The target is a DUF3126 family protein from Alphaproteobacteria.

Target sequence: MNANETDKLQAYLQSKFSNTNIRLIRRPKADDSVEVMLANEFIGLVYKDDDEGEISYQFQMAIIEEDLG

Starting nanobody, numbered sequentially along the chain: QVQLQESGGGLVQAGGSLRLSCAASGNISSILSMGWYRQAPGKERELVASITSGGIIKYADSVKGRFTISRDNAKNTVYLQMNSLKPEDTAVYYCAAKVFVPPGPGYPYAYIKSYWGQGTQVTVSS

Modelled complex:
């Protein structure tokens, strides 16, 4: 996932959730995902799905029981 | 991949203190939680303390008030301060991390994976 693509996804998510503290960070090894930060907290990832030229993006958030109190 | 390296174990007299450290390296920004587990001979591994990326802390009842977990985000390191140690605290202490693993070739779904350190021995003599 390139920098231009990441910037567009970041802008989309910030607009969608009305929250400029949402940031996308590229992973250390180049792959088809970027990390989603809310301020300084990792909350999930965006995965680029390329199904025979059909491009889509999935936002995946993991919620662990420990975080539910 | 995430690699975990524990340090700070050893031999201490009852009533003494130790500080365990666990340094994380690799894909560390996808870590959902880090924590400490322990296993004494003949017993099952048990949670001692954990801290989530959102700052939620949990302790086993047997260590509340004596042990404190903390995190240094700049060093990607979690600590376990163990005070008022008892012979019953004798165990191998393992650092563990829950990591969100993204989809990839041959793995169409994201999942949560636990990574473990090799462990550090804590021995509390009476």
């Amino acid at each position: 996932m390139n920098a231009n693509e990441t910037d567009k996804l970041q802008a989309y998510l910030q607009s969608k959730f009305s929250n400029t503290n949402i940031r996308l960070i590229r992973r250390p090894k180049a792959d088809d995902s970027v990390e989603v930060m809310l301020a300084n907290e990792f909350i999930g990832l965006v995965y680029k799905d390329d199904d025979e030229g059909e491009i889509s993006y999935q936002f995946q958030m993991a919620i662990i029981e420990e975080d539910l109190g | 991949q995430v690699q975990l390296q524990e340090s700070g174990g050893g031999l201490v007299q009852a009533g003494g203190s130790l500080r365990l450290s666990c340094a994380a390296s690799g894909n560390i920004s996808s870590i959902l939680s880090m924590g400490w587990y322990r296993q004494a001979p003949g017993k099952e591994r048990e949670l001692v303390a954990s801290i989530t990326s959102g700052g939620i802390i949990k302790y086993a009842d047997s260590v509340k008030g004596r042990f404190t977990i903390s995190r240094d985000n700049a060093k990607n390191t979690v600590y376990l301060q163990m005070n008022s140690l008892k012979p019953e605290d004798t165990a191998v202490y393992y650092c563990a991390a829950k990591v969100f693993v993204p989809p990839g070739p041959g793995y169409p779904y994201a999942y949560i994976k636990s990574y473990w350190g090799q462990g550090t021995q804590v021995t509390v003599s009476s």

All structures and changes in binding described here are computed, not measured.

The first step swaps Y to R at position 109, in the binder's CDR3. Relative to the parent (the best design so far), predicted binding persists essentially unchanged. Y109 has no steady contact and arginine only grazes target Q60, so the position seems to matter little here. Elsewhere, the binder's G54 backbone gains a hydrogen bond to target E41, and F100 loses target M61. The parent stays.

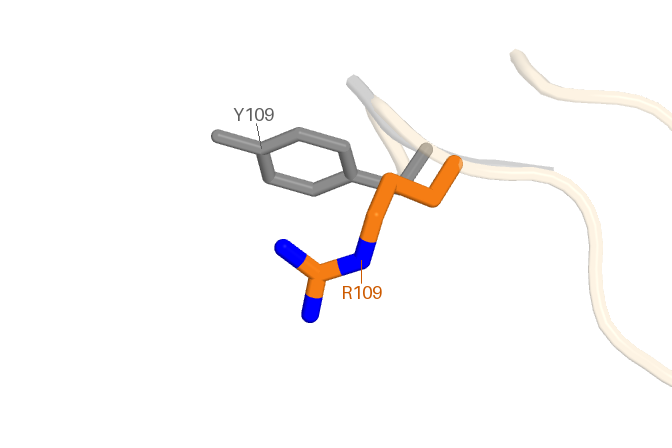
Y to R at position 109, with the old side chain gray and the new one orange; target residues, blue in these close-ups, are too distant to be drawn. Each close-up shows one of several predicted models, with close polar atoms joined by dashes; the discussion ignores those that don't recur across predictions.

The variant with L to F at position 32 and K to R at position 98 is annotated as affinity-lowering in the prediction. In the parent, L32 lies against target F42, A62 and I64, and K98 forms a salt bridge with target E66. The variant cannot be placed reliably. Crowding by the larger side chains is plausible, but neither swap can be singled out, and both are dropped.

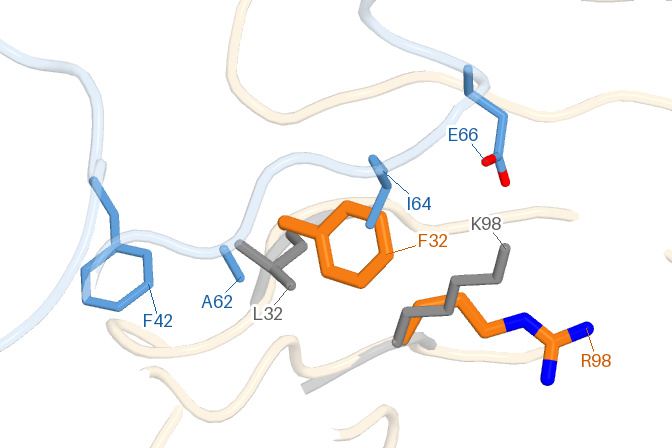
L to F at position 32 and K to R at position 98, laid onto the parent's pose beside target F42, A62, I64 and E66.

Applied together, T to W at position 52 and G to Q at position 54 are predicted to be detrimental to binding. T52, in CDR2, rests against target E66 and D67 and hydrogen-bonds to D67, while G54 skims target E41. Both replacements add bulk, and no dependable pose emerges. The parent stays.

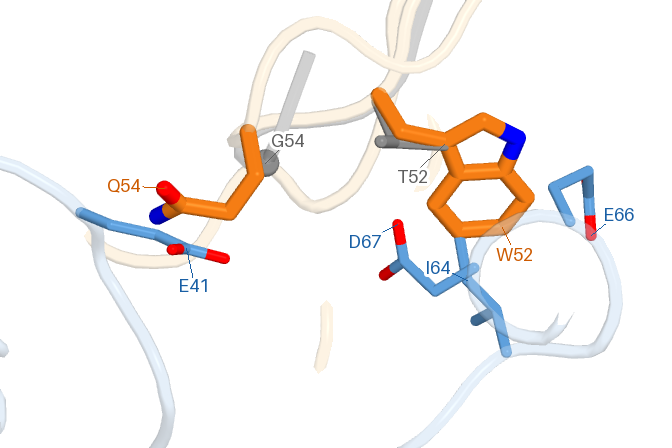
T to W at position 52 and G to Q at position 54, laid onto the parent's pose near target E41, I64, E66 and D67.

Next is T to Q at position 52 alone; relative to the parent, predicted binding deteriorates. The pose is again uncertain, although glutamine can form hydrogen bonds. Together with the tryptophan result, this suggests that the spot beside target D67 suits threonine's short reach. The swap is discarded.

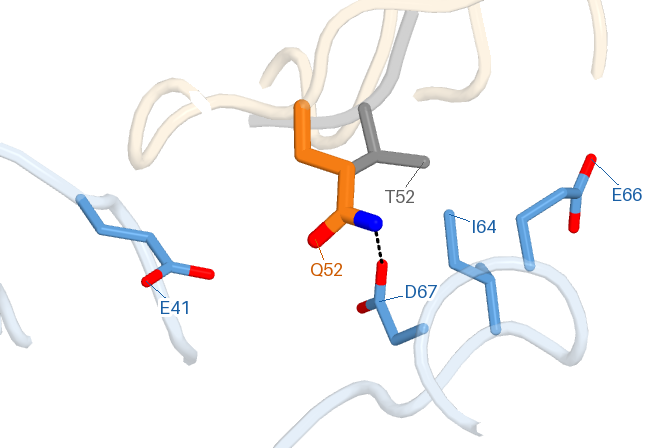
T to Q at position 52, with target E41, I64, E66 and D67.

The variant combining K to N at position 58, F to L at position 100 and P to G at position 102 is annotated as affinity-enhancing in the model. K58 has no steady partner, whereas N58 hydrogen-bonds to the backbone of target E66. L100 keeps phenylalanine's packing on target F42, G44, L45 and A62 but gives up Q60 and M61. G102 largely releases proline's hold on target R27 and L45.

The binder's S33 and S50 also gain hydrogen bonds to target E66, and its G104 backbone gains one to target Y47. The richer polar network may outweigh the lost packing, though no one swap can take the credit. All three enter the new parent.

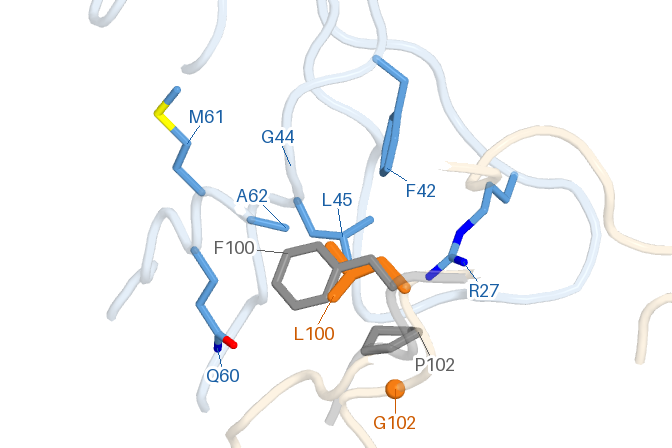
F to L at position 100 and P to G at position 102, with target R27, F42, G44, L45, Q60, M61 and A62.

Applied to this binder, I to M at position 56 is predicted to be about neutral. Isoleucine brushes target E66 and D67, and the longer methionine settles against D67. The bond from binder G104 to target Y47 disappears, perhaps cancelling any gain. The parent stays.

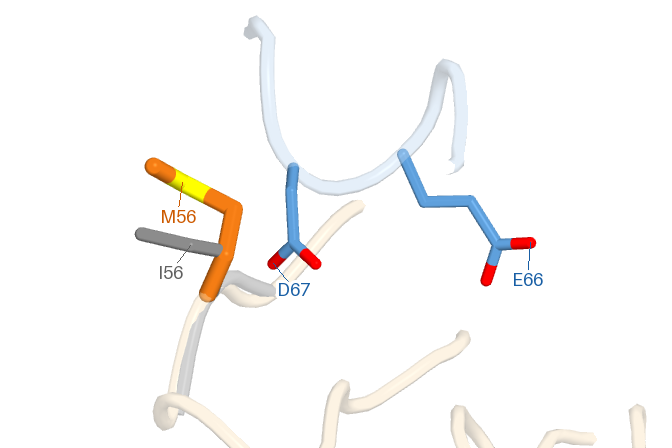
I to M at position 56, with target E66 and D67.

The next step pairs L to W at position 32 with N to L at position 58; relative to the parent, predicted binding deteriorates sharply. No reliable pose is found. Tryptophan may be too large for leucine's place against target F42, A62 and I64, and a leucine side chain at 58 cannot hydrogen-bond to the target's E66 backbone. Either could be responsible, and neither is kept.

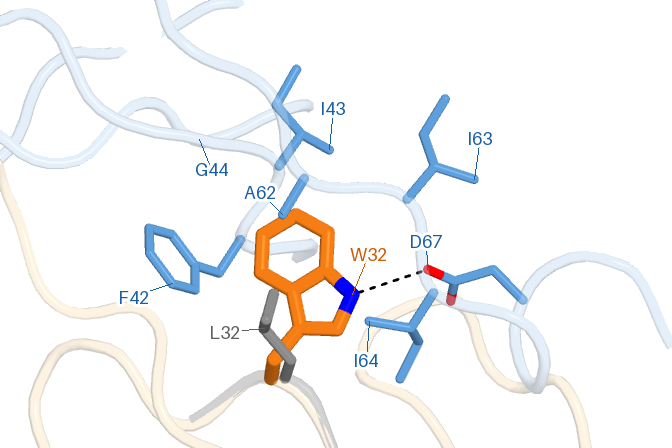
L to W at position 32, with target F42, A62, I64 and their neighbours.

The variant with L to N at position 32, P to I at position 105 and Y to H at position 109 is annotated as lowering predicted affinity. N32 trades hydrophobic packing for a hydrogen bond to the backbone of target A62. I105 loses proline's faint contact with target D32, and H109 hydrogen-bonds to target Y47. Other contacts shift both ways, and the losses include the bond from binder T52 to target D67. Giving up leucine's fit is a possible cause, but it is not isolated. The parent stays.

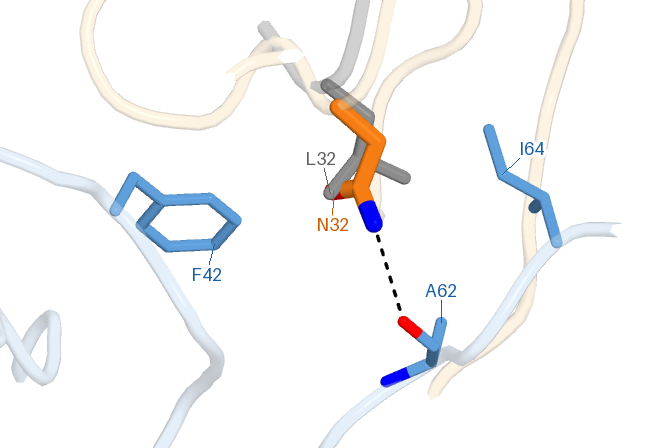
L to N at position 32, with target F42, A62 and I64.

Applied alone, L to I at position 100 is predicted to be detrimental to binding. Isoleucine still meets target F42, L45 and A62 but misses G44, and binder S30 loses a hydrogen bond to target E35. Branching nearer the backbone probably fits less well over the flat surface that the target's glycine offers. Leucine stays.

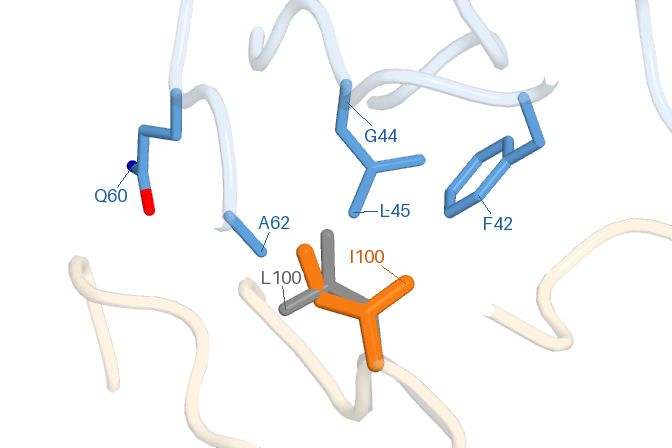
L to I at position 100, with target F42, G44, L45, Q60 and A62.

Next comes V to Q at position 99; relative to the parent, predicted binding improves. Neither side chain touches the target steadily. A hydrogen bond to target E35 passes from binder S29 to the S30 backbone, and G104 loses its bond to target Y47. These contacts do not explain the gain. Q99 is carried forward.

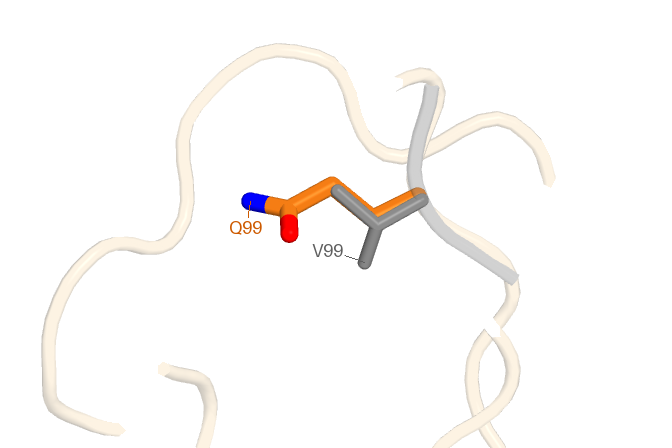
V to Q at position 99, with no target residue near enough to be drawn.

The variant with S to D at position 29 and Y to W at position 109 is annotated as roughly preserving predicted affinity. Serine only skims target R27 and E35; aspartate packs against R27 but brings its negative charge close to E35. W109 leans on target Q60, which tyrosine only grazes. Binder S30 gains a hydrogen bond to target R27, and L100 packs on target G44. Repulsion may offset the added contacts, and the parent stays.

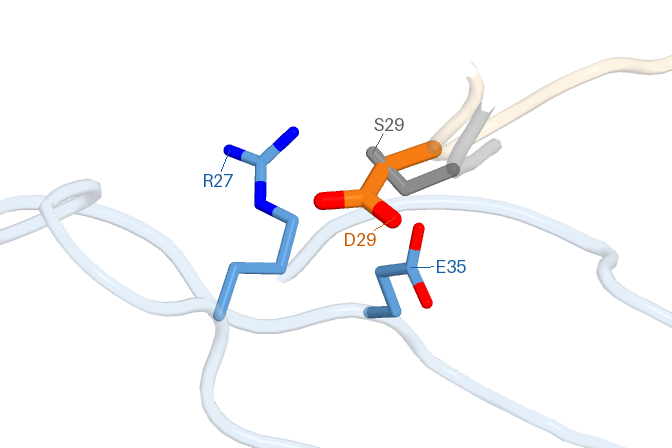
S to D at position 29, with target R27 and E35.

Applied together, S to D at position 53, G to D at position 102 and P to A at position 103 are predicted to be detrimental to binding. D53 keeps serine's hydrogen bond to the backbone of target F42. D102 adds a salt bridge with target R27 and packs on target Y47, but A103 loses proline's contact with that ring. Losing proline's packing and stiffness, or adding acids against an acidic target, could outweigh the bridge. None is kept.

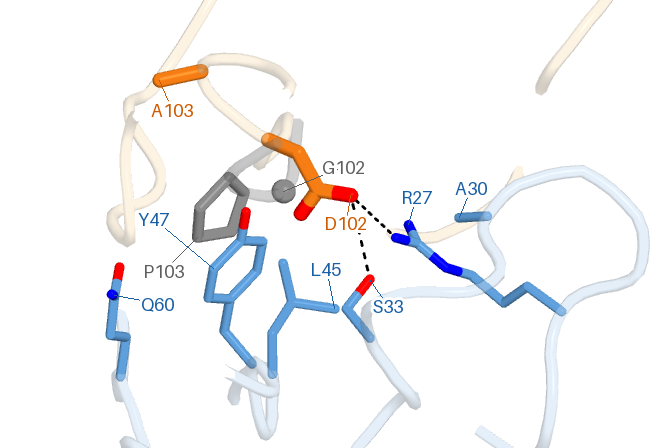
G to D at position 102 and P to A at position 103, with target R27, L45, Y47, Q60 and nearby residues.

The next swap is I to L at position 112; relative to the parent, predicted binding stays much the same. Isoleucine sits lightly beside target A62 and I64, and leucine moves closer to I64. This edge of the hydrophobic patch seems to accept either shape. The parent stays.

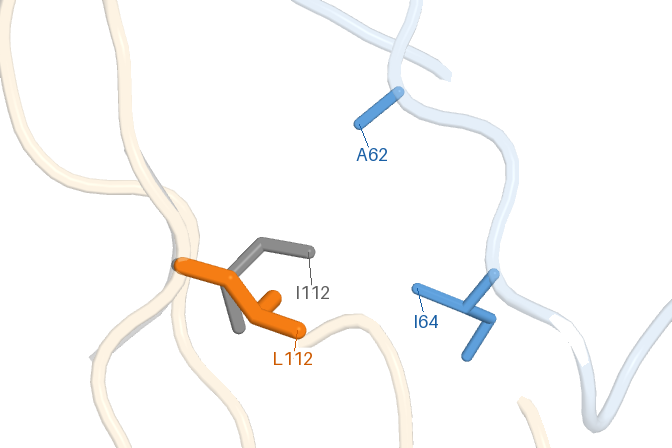
I to L at position 112, with target A62 and I64.

The variant with S to Y at position 29 is annotated as enhancing predicted affinity. Where serine makes only glancing contact, tyrosine lies against target R27. An aromatic ring suits arginine's long chain and flat, charged tip, and unlike aspartate it puts no negative charge near target E35, which may explain the gain. Y29 joins the parent.

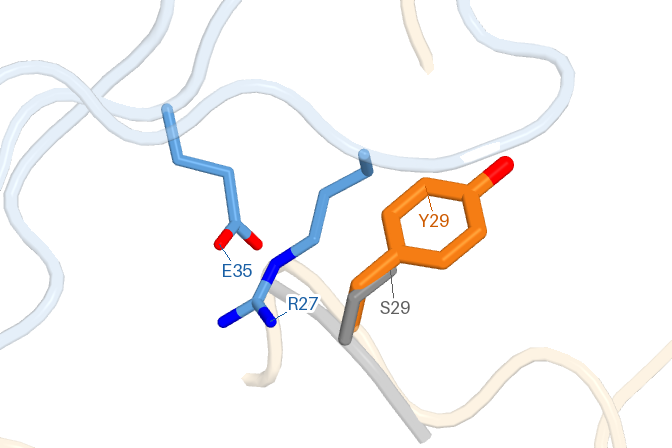
S to Y at position 29, with target R27 and E35.

Applied together, G to M at position 54, K to R at position 98 and I to V at position 112 are predicted to be detrimental to binding. M54 reaches target I43, and binder S53 gains packing on target F42. R98 keeps the salt bridge but packs on target I64 instead of E66. The shorter V112 loosens isoleucine's contact with target A62. The contacts point to no single cause, and the parent stays.

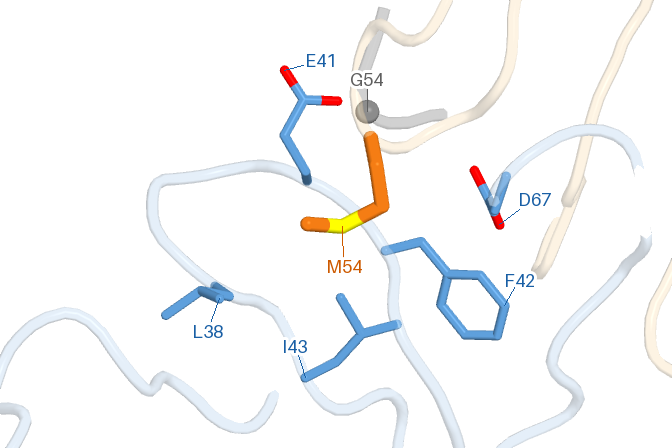
G to M at position 54, with target L38, E41, F42, I43 and D67.

The next step pairs I to T at position 28 with Y to R at position 109; relative to the parent, predicted binding improves. Position 28 has no steady contact before or after, and R109 only brushes target Y47 and Q60. The binder's G102 backbone gains a hydrogen bond to target D31, hinting at an indirect effect on CDR3. Arginine alone was about neutral on an earlier parent, so the credit cannot be assigned. Both swaps are kept.

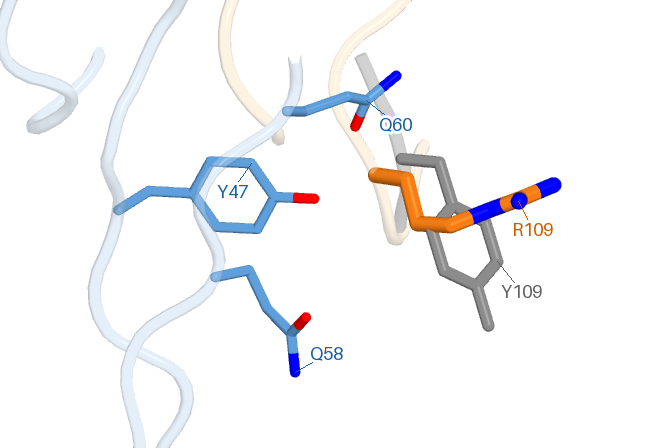
Y to R at position 109, with target Y47, Q58 and Q60.

The variant with S to E at position 30 is annotated as strongly lowering predicted affinity. Serine packs on target F42 and hydrogen-bonds to target E35 through both backbone and side chain. Glutamate touches more of the target and forms a salt bridge with R27, but it replaces the side-chain bond with a like charge beside E35. In CDR3, P103 gains target Q60, while L100, G102 and A110 lose contacts with target G44, D31 and Q60, respectively. Repulsion and crowding probably outweigh the bridge. Serine stays.

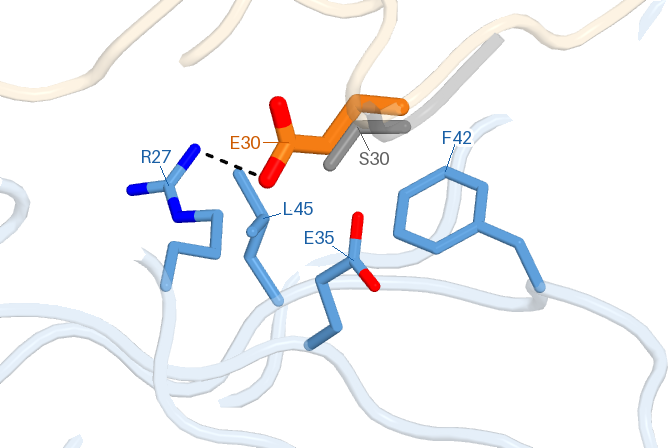
S to E at position 30, with target R27, E35, F42 and L45.

The best design overall carries T28, Y29, N58, Q99, L100, G102 and R109. It is predicted to bind far better than the start, with a confidently modelled interface.

Final sequence: QVQLQESGGGLVQAGGSLRLSCAASGNTYSILSMGWYRQAPGKERELVASITSGGIINYADSVKGRFTISRDNAKNTVYLQMNSLKPEDTAVYYCAAKQLVGPGPGYPRAYIKSYWGQGTQVTVSS

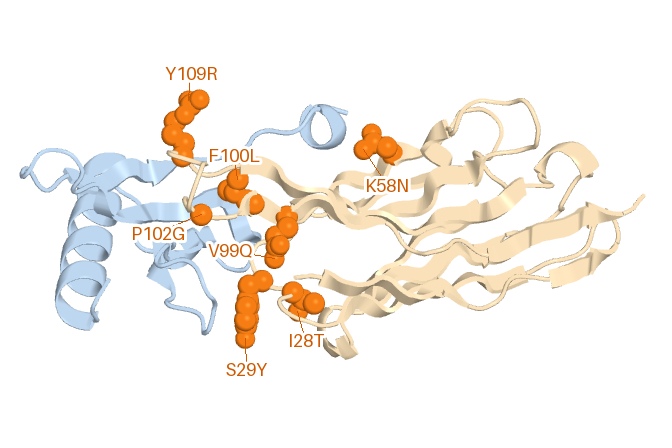
The final complex, with the target pale blue, the binder pale orange and side chains that differ from the start as orange spheres.

The predictions favor medium-sized hydrophobic side chains on the target patch formed by F42, G44, L45, A62 and I64: leucine at binder positions 32 and 100, and isoleucine or leucine at 112. Around target E66 and D67 they favor compact hydrogen-bonding residues, the binder's S33, S50, T52 and N58, along with the salt bridge from K98. Binder S30 bonds to target E35 and S53 to the target's F42 backbone, while Y29 covers target R27 and P28, and P103 rests on target Y47.

The predictions weigh against an acid at binder position 30, a longer side chain at 52 and isoleucine at 100. Variants that replace L32, K98 or G54 also fare worse, though always with other swaps present. None of the variants that add a salt bridge to target R27 improves predicted binding.